# A nanobody against a bacterial ABM domain

One isoleucine, on a strand of the target, has the starting nanobody gathered around it: hydrophobic side chains lean against it while a loop hydrogen-bonds to its backbone. It belongs to a bacterial ABM domain-containing protein.

The target sequence is: MILVLGTVRLAPDNLERARAAMDAVISASRAEDGCIAYSYAQDVLDPTIVHVVEKWRDRETLDAHFRTPHLQEWRATWDDIGITDRKLTIFDIDEGSPI

The starting nanobody is: QVQLVESGGGLVQAGGSLRLSCAASGRTAIILNMGWFRQAQGKEREFVATINWLDEKTYYTNSVKGRFTISRDDATNTVYLQMNSLKPEDTAIYYCAASNTDDDTYGYDASNYSYWGQGTQVTVSS

A model of the two together, with the target as the first chain:
């Protein structure tokens, strides 16, 4: 199972303007084969930080996601909405256990 | 987690060519970038070339543009460095590197690479 974790920086006013575009990419990504989780979350202590959390069944389904039109459309908005300081890391994980 | 093994280094005359290979094994599903760095005797390690594993975009240091080509083989998790028109200044230990992090630096900074090979010597004689 593939875990994607990271952050981007985005001003809170720009986050509100980007909400429809975020809904579009998140909703389309959640419908993809192999997407287990896909979420953006604003940090409660620093509202300029947006956390990115993704889970994918395998690397192949993550690679397919990267080629989708909805991801390309989302990436095309980044300069306009002011996404900066993007840093994402990939992990190869097992399923884990609830606590 | 990821092991990198370089091959294809050696001695070549100026103007000659070499092809370096770097095979990745282990937990290769986390690789986002692979590339080459080099270290000449008495100098700091410097960036040579990198390839992004998702979009296949390539980046080169200025001194090798037009002479070196980085490429990959998905089936074998291998990256290649084709080095043409070699100069004595290209003499160095060449290190393969891999990163599981994607960020705005495009892989130019060695600190973004968590996995390193042991290096292969390239010697270009005049």
């Amino acid at each position: 199972m593939i875990l994607v974790l990271g952050t981007v920086r985005l001003a809170p006013d720009n986050l509100e303007r980007a909400r429809a575009a975020m809904d579009a990419v998140i909703s389309a990504s959640r419908a993809e084969d192999g997407c287990i989780a896909y979420s953006y979350a604003q940090d409660v202590l620093d509202p300029t930080i947006v956390h990115v959390v993704e889970k994918w069944r395998d690397r192949e389904t993550l690679d397919a996601h990267f080629r989708t039109p909805h991801l390309q459309e989302w990436r095309a908005t980044w300069d306009d909405i002011g996404i900066t300081d993007r840093k994402l890391t990939i992990f190869d994980i097992d399923e884990g256990s609830p606590i | 987690q990821v092991q990198l093994v370089e091959s294809g280094g050696g001695l070549v005359q100026a103007g000659g060519s070499l092809r370096l290979s770097c095979a990745a094994s282990g937990r290769t599903a986390i690789i986002l970038n692979m590339g080459w760095f080099r270290q000449a005797q008495g100098k700091e390690r410097e960036f040579v070339a990198t390839i992004n594993w998702l979009d296949e975009k390539t980046y080169y240091t200025n001194s090798v543009k037009g002479r070196f080509t980085i490429s990959r083989d998905d089936a074998t998790n291998t990256v290649y460095l084709q080095m043409n028109s070699l100069k004595p200044e290209d003499t160095a230990i060449y290190y393969c590197a891999a990163s599981n992090t994607d960020d705005d630096t495009y892989g130019y900074d060695a600190s973004n690479y968590s996995y390193w090979g042991q290096g292969t010597q390239v010697t270009v004689s005049s």

Every structure and binding outcome here is a prediction, with no experimental measurement behind it. Numbering runs sequentially along each chain rather than following an antibody scheme.

Our isoleucine is the target's Ile90, in a strand running from Lys87 to Asp92. Asp85 and Arg86 lie in the loop before it, Ile2 on another strand, and Arg59, Leu62, Asp63, Phe66 and Arg75 on helices. All mutations are in the binder, and each trial is compared with the parent sequence, the best design up to that point.

## CDR1 and the surface around Ile90

Trial 1. Relative to the parent sequence, p.Arg27Lys/p.Thr28Trp/p.Ile31Tyr is predicted to bind worse. In CDR1, Lys27 forms a salt bridge with the target's Asp92, Trp28 covers Ile2 and Ile90, and Tyr31 reaches Asp63 and Phe66. That sounds attractive, but the binder adopts a different pose, so these contacts are not simple additions to the old interface.

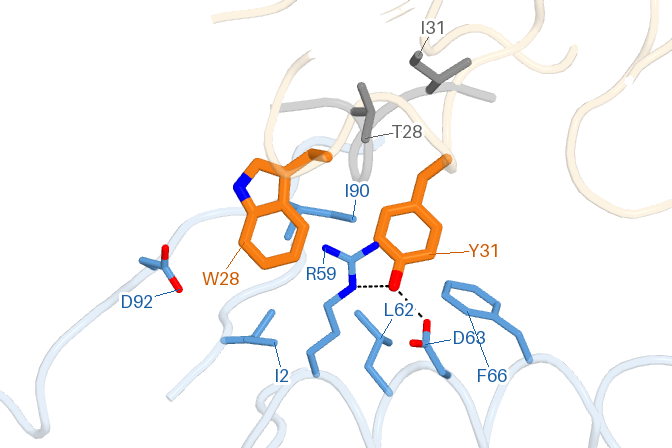
p.Ile31Tyr/p.Thr28Trp near target Ile2, Arg59, Asp63, Phe66 and Ile90, with the old binder laid onto the new pose, old side chains gray, new ones orange and target residues blue. Dashes in these pictures mark polar contacts in a single prediction; the text counts only contacts that most of the models share.

Trial 2. With p.Ala29Ser/p.Ile30Gly/p.Trp53Leu/p.Asp55Glu, predicted binding goes down sharply. Ser29 adds a hydrogen bond to the target's Asp92, Glu55 pairs with Arg75, and position 53 still only grazes Arg59. But Ile30 rested against Ile90, Phe91 and Asp92, and glycine has no side chain to fill that space, which is the likeliest cost.

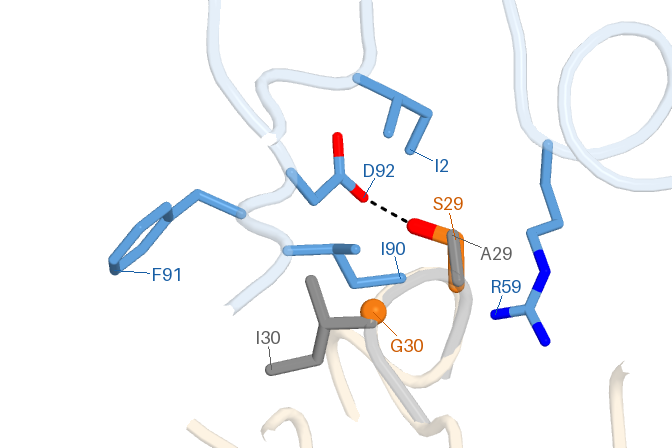
p.Ala29Ser/p.Ile30Gly beside target Arg59, Ile90, Phe91 and Asp92.

Trial 3. Our model estimates that p.Ala29Leu/p.Ile30Leu/p.Ile31Leu/p.Asp102Leu greatly diminishes binding. In the parent, positions 29 and 31 hold the target's Arg59 through their backbones, and Asp102 pairs with Arg86. The variant cannot be placed reliably, so we cannot tell which leucine is at fault.

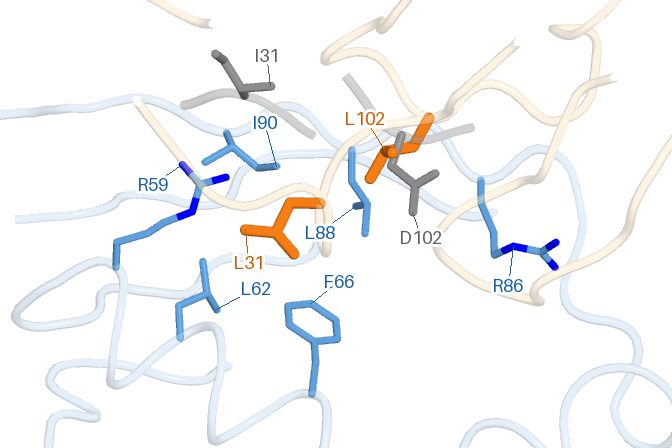
p.Asp102Leu/p.Ile31Leu with target Arg59, Phe66, Arg86, Leu88 and Ile90.

Trial 4. The p.Thr28Asn/p.Leu32Asn/p.Asn100Asp/p.Asp103Glu variant is expected to lose much of its affinity. Again the placement is uncertain. Leu32 lay against the target's Ile90 and Asn100 bonded to its backbone, so a polar group and a negative charge may be unwelcome beside that hydrophobic residue.

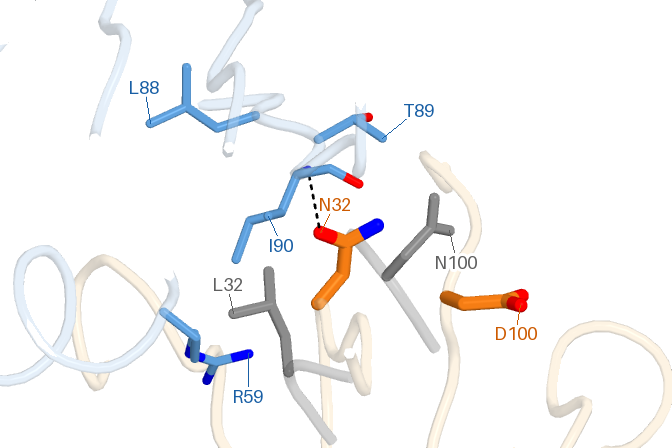
p.Leu32Asn/p.Asn100Asp around target Leu88, Thr89 and Ile90.

Trial 5. As for p.Ala29Tyr/p.Ile30Trp/p.Asp104Glu, it is predicted to bind far more loosely. No dependable complex emerges. Tryptophan may be too large for the space Ile30 fills by the target's Ile90 and Phe91, though lengthening Asp104 could also upset its bonds to the backbone of Asp85 and Arg86.

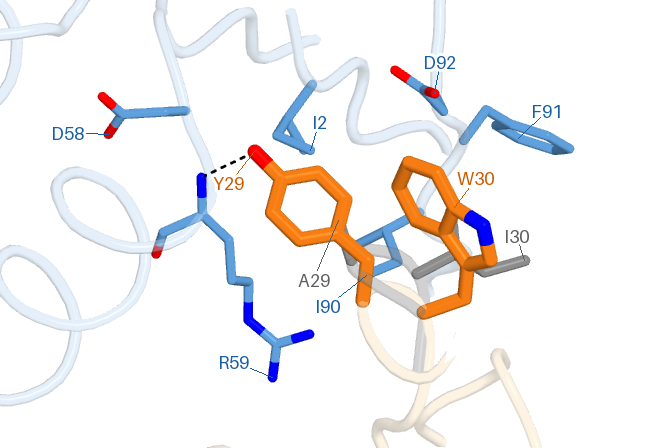
p.Ala29Tyr/p.Ile30Trp near target Ile2, Arg59, Ile90, Phe91 and Asp92.

## The charged ends of the strand and the neighboring helices

Trial 6. p.Arg27Gln/p.Thr28Asp/p.Asp102Tyr is worth a look, because it severely impairs predicted binding. Gln27 gives up the bond to the target's Asp92, and Asp28 puts a like charge beside it. In CDR3, Tyr102 keeps the backbone bond to Leu88 but only leans on Arg86, where aspartate made a salt bridge. The electrostatics plausibly suffer at both ends.

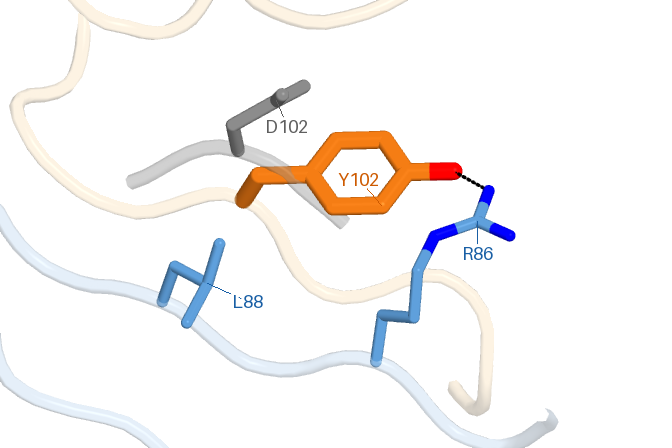
p.Asp102Tyr beside target Arg86 and Leu88.

Trial 7. Compared with the parent sequence, p.Arg27Lys/p.Ile30Phe/p.Leu32Glu/p.Leu54Trp should bind far worse, according to the model. Its position on the target is unresolved. Glu32 brings a charge to where leucine met the target's Ile90, while larger rings replace the side chains facing Phe91 and Phe66; any of these could be responsible.

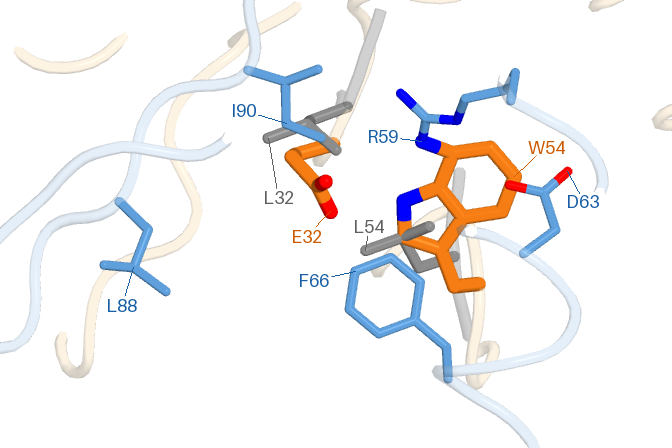
p.Leu54Trp/p.Leu32Glu with target Asp63, Phe66, Leu88 and Ile90.

Trial 8. With p.Leu32Ala/p.Asp55Glu/p.Asn100Ser/p.Asp102Leu, predicted binding goes up. Ala32 still touches the target's Ile90, and Ser100 and Leu102 preserve the backbone pairing with Ile90 and Leu88. Position 102 surrenders its salt bridge to Arg86, but the longer Glu55 in CDR2 now reaches both Arg75 and Arg86 and lies against Phe66.

The binder's Asp104 also pairs with Arg86, Arg27 forms a salt bridge with Asp92, and Leu54 reaches Leu62. Better-placed charges are a reasonable explanation, though Glu55 and Leu102 have each appeared in a poorer design, so credit goes to the set. This becomes the parent sequence.

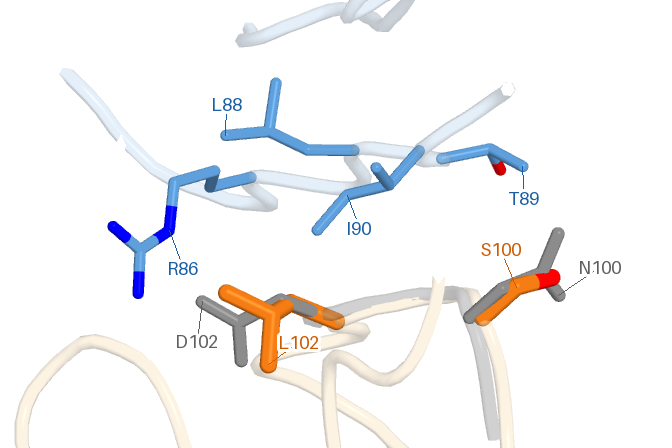
p.Asn100Ser/p.Asp102Leu along target Arg86, Leu88, Thr89 and Ile90.

Trial 9. The model estimates that p.Arg27Ala/p.Ile30Ala/p.Ser100Pro/p.Asp104Thr weakens binding substantially. Pro100 keeps a backbone bond to the target's Ile90. However, Ala27 loses the salt bridge to Asp92, Thr104 loses the one to Arg86, and Ala30 covers less of the strand. Releasing both charged ends probably matters.

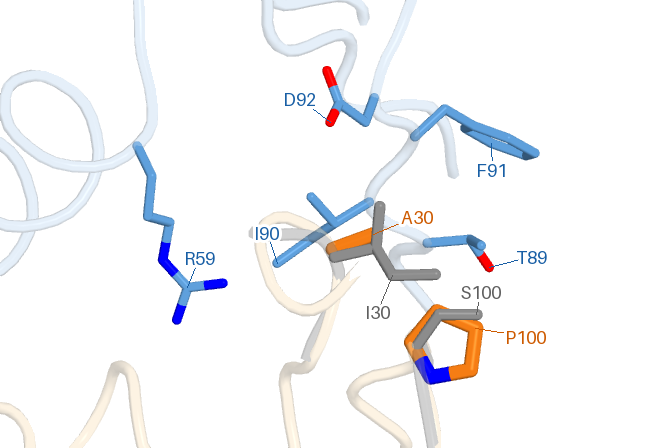
p.Ile30Ala/p.Ser100Pro against target Thr89, Ile90, Phe91 and Asp92.

Trial 10. The p.Arg27Lys/p.Ala32Trp/p.Leu54Trp variant is predicted to lose a great deal of affinity. Lys27 scarcely reaches the target's Asp92. Both tryptophans meet Phe66, but position 54 lets go of Leu62 and Ile90, and Glu55 comes off Phe66. The rings may crowd a patch that alanine and leucine already fit.

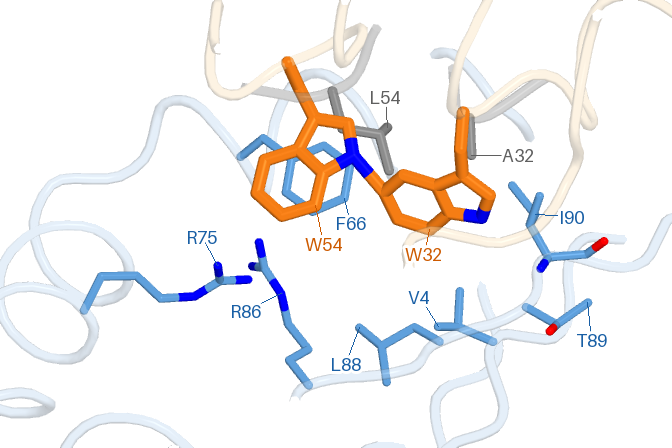
p.Leu54Trp/p.Ala32Trp near target Phe66, Arg75 and Ile90.

## CDR3 along the strand, with CDR2 beside it

Trial 11. Turning to p.Arg27His/p.Ile31Thr/p.Ser100Gly/p.Leu102Ile, the modelled complex is much looser. Backbone bonds from positions 31, 100 and 102 survive, but His27 offers the target's Asp92 a hydrogen bond in place of a salt bridge. Ile30 also slips off Ile90, and Leu54 off Leu62. Backbone pairing alone seems insufficient.

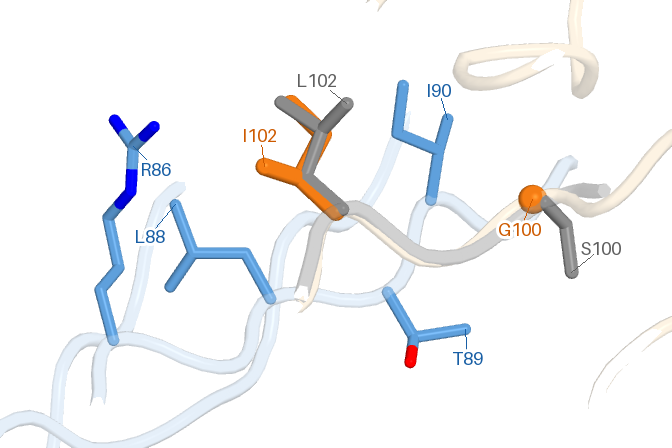
p.Ser100Gly/p.Leu102Ile along target Arg86, Leu88, Thr89 and Ile90.

Trial 12. p.Leu54Arg/p.Glu55Gln/p.Thr101Ala/p.Asp104Thr deserves a look, because it is predicted to impair binding badly. Gln55 and Thr104 abandon the salt bridges to the target's Arg75 and Arg86, while Arg54 sets a positive charge near Arg75. Ala101 cannot hydrogen-bond to Thr89 as threonine did. This basic patch appears to need acidic partners.

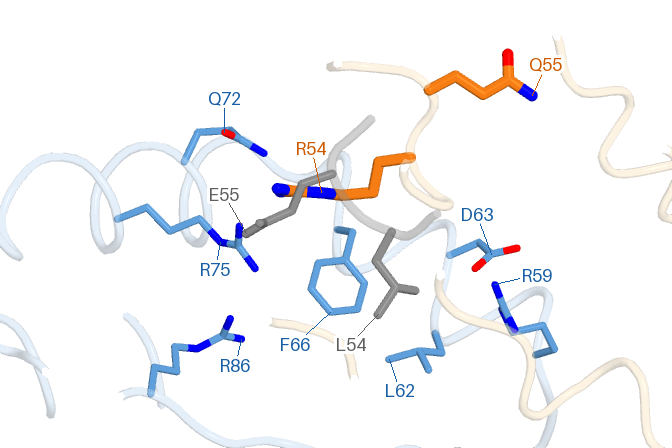
p.Leu54Arg/p.Glu55Gln facing target Leu62, Phe66, Arg75 and Arg86.

Trial 13. Relative to the parent sequence, p.Glu55Asp/p.Asp103Glu/p.Asp104Asn/p.Thr105Val has weaker predicted binding. Asp55 keeps its charge yet loses contact with the target, suggesting that reach matters. Asn104 and Val105 make no lasting contact either. Glu103 takes over a salt bridge to the target's Arg86, which may soften the loss.

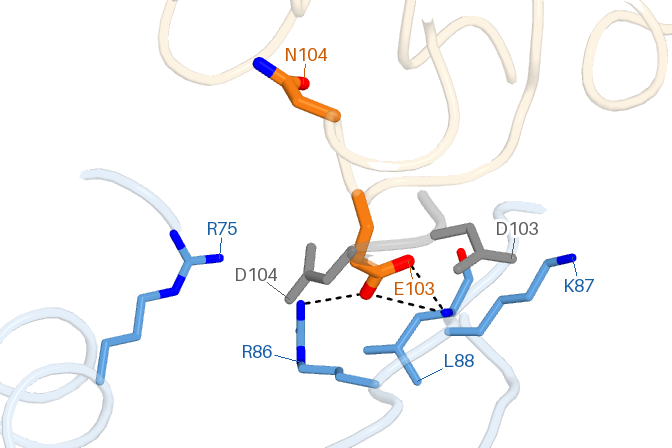
p.Asp103Glu/p.Asp104Asn near target Arg75, Arg86, Lys87 and Leu88.

Trial 14. With p.Ser100Leu/p.Thr101Ser/p.Leu102Trp/p.Thr105Ser, computed binding falls steeply. Trp102 spreads across the target's Phe66, Arg86, Leu88 and Ile90, and the backbone pairing holds. Yet Ser101 loses the hydrogen bond to Thr89 and the contact with Lys87, and Ala32 leaves Ile90. The broader contact from the ring evidently does not compensate.

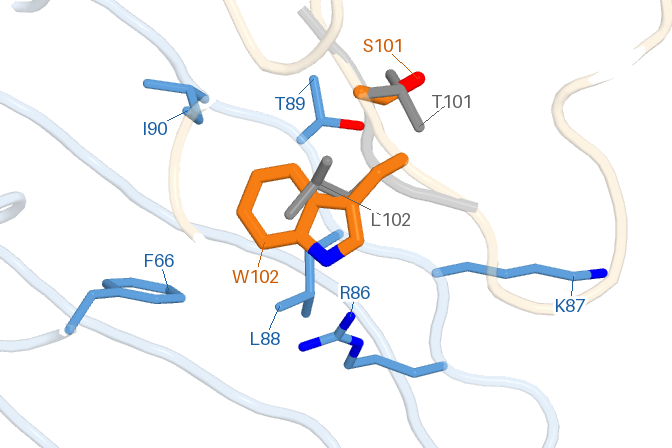
p.Leu102Trp/p.Thr101Ser with target Phe66, Arg86, Lys87, Leu88, Thr89 and Ile90.

## Arg59, Asp92 and the adjoining strand

Trial 15. Our model estimates that p.Ala29Tyr/p.Ile31Leu/p.Met34Val leaves binding about the same. Tyr29 keeps the backbone bond to the target's Arg59, lays its ring against Arg59 and Asp92, and hydrogen-bonds to Asp92. Leu31 bonds as isoleucine did, and position 34 stays out of contact. Ala32 loses Ile90, perhaps offsetting any gain. The parent stays.

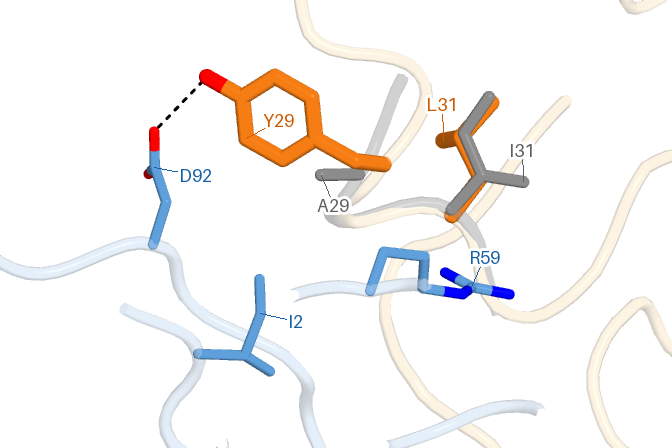
p.Ala29Tyr/p.Ile31Leu beside target Ile2, Arg59 and Asp92.

Trial 16. The p.Ala29Tyr/p.Ile31Leu/p.Trp53Leu/p.Ser99Thr variant is expected to gain affinity. Tyr29 and Leu31 repeat the contacts we just saw, but now Ala32 stays on the target's Ile90 and Asp103 gains a salt bridge to Lys87. Leu53 only brushes Arg59 and Thr99 has no steady partner. The difference from trial 15 lies in these two mutations or in keeping Met34, so it is probably indirect. We carry this design forward.

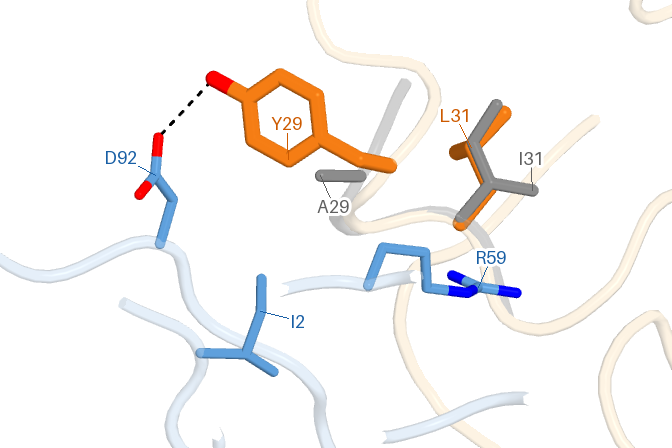
p.Ala29Tyr/p.Ile31Leu with target Ile2, Arg59 and Asp92.

Trial 17. As for p.Leu31Phe/p.Ser100His/p.Leu102Phe, it is predicted to bind more loosely. The backbone bonds remain, His100 adds contact with the target's Thr89, and Phe102 meets Phe66, Arg86 and Leu88. Meanwhile Asp103 loses its bridge to Lys87 and Thr105 leaves Asp85. The added bulk may be displacing the rest of CDR3.

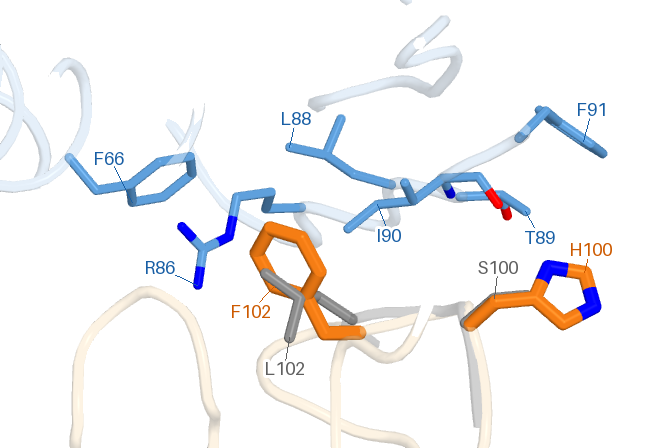
p.Leu102Phe/p.Ser100His near target Phe66, Arg86, Leu88, Thr89 and Ile90.

Trial 18. p.Ile30Leu/p.Asn33Met/p.Tyr108Asn merits a look, because it improves predicted binding. Leu30 covers the target's Ile90, Phe91 and Asp92 as isoleucine did, and neither position 33 nor 108 makes steady contact. Elsewhere, Tyr29 reaches Ile2, Leu102 meets Arg86 and Thr105 hydrogen-bonds to Asp85, although the Asp103 bridge to Lys87 goes. A subtle reseating is plausible, but the contacts single out no mutation. This is the new parent sequence.

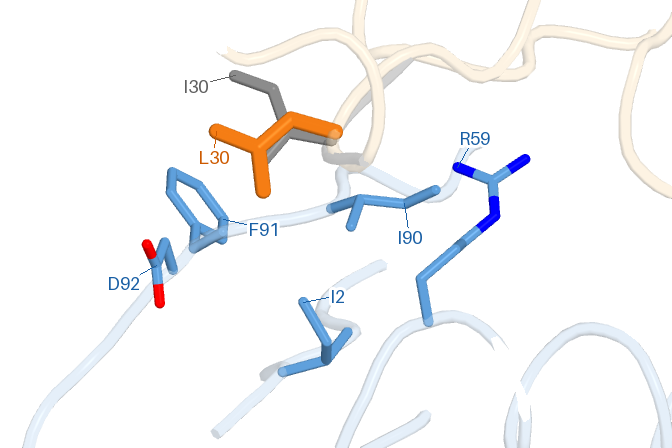
p.Ile30Leu against target Ile90, Phe91 and Asp92, with Ile2 and Arg59 nearby.

Trial 19. Against the parent sequence, p.Tyr29Ser/p.Glu56Gly/p.Ser100Lys/p.Asn112Leu is predicted to bind far worse. Ser29 holds the target's Arg59 but loses Ile2 and Asp92. Lys100 keeps its backbone bond, while Asp103 leaves Lys87 and Thr105 loses its bond to Asp85. Positions 56 and 112 remain out of contact. Removing the tyrosine is a likely contributor, though it is not tested alone.

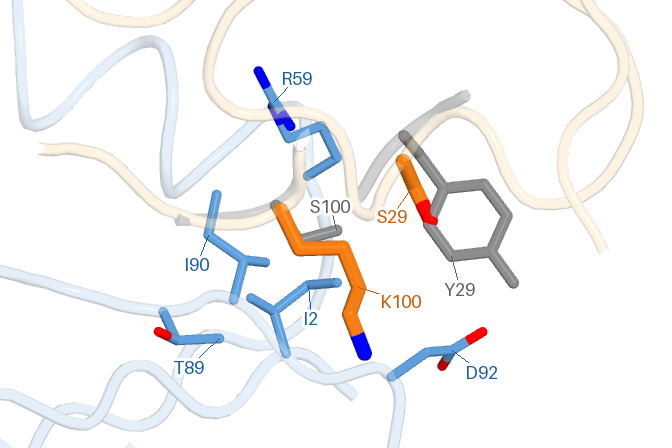
p.Tyr29Ser/p.Ser100Lys near target Ile2, Arg59, Thr89, Ile90 and Asp92.

## The whole interface

The best design is that of trial 18, which also carries the mutations of trials 8 and 16. It is predicted to bind far better than the starting nanobody, with a confidently modelled interface.

Its sequence is: QVQLVESGGGLVQAGGSLRLSCAASGRTYLLAMMGWFRQAQGKEREFVATINLLEEKTYYTNSVKGRFTISRDDATNTVYLQMNSLKPEDTAIYYCAATSTLDDTYGNDASNYSYWGQGTQVTVSS

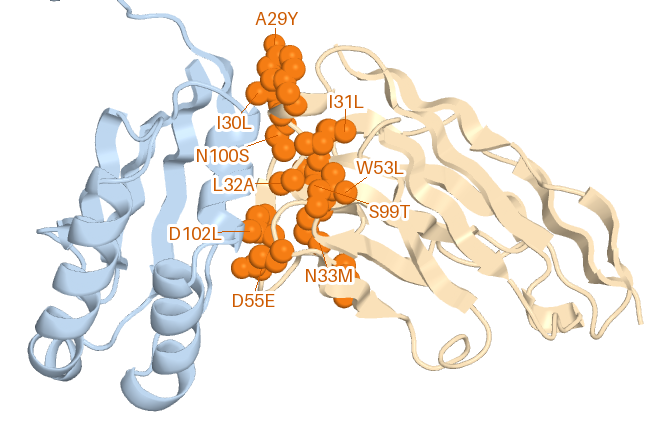
The final complex, with the target pale blue, the binder pale orange and the side chains that differ from the start as orange spheres.

So what does this target want? Since the mutations always come in groups, these are tendencies. The predictions favor a CDR3 that pairs its backbone with the target's strand, position 100 with Ile90 and position 102 with Leu88. Serine and leucine serve there, with Thr101 between them bonding to Thr89.

Around the target's Ile90, they favor modest aliphatic side chains: the binder's Leu30, Ala32 and Leu54, the last also meeting Leu62 and Phe66. The backbones of positions 29 and 31 hold Arg59, and a tyrosine fits at 29, between Ile2, Arg59 and Asp92.

At the edges, they favor complementary charges with enough reach: the binder's Arg27 for Asp92, Glu55 for Arg75 and Arg86, and Asp104 for Arg86. The binder's Lys57 still sits near the target's Arg75, an untested mismatch.

The predictions argue against stripping the side chain from position 30, neutralizing those charged anchors, or adding like charges beside the target's Asp92 or Arg75. Every design with an aromatic ring at 30, 31, 32, 54 or 102 fares worse than its parent, even when the ring touches more of the target.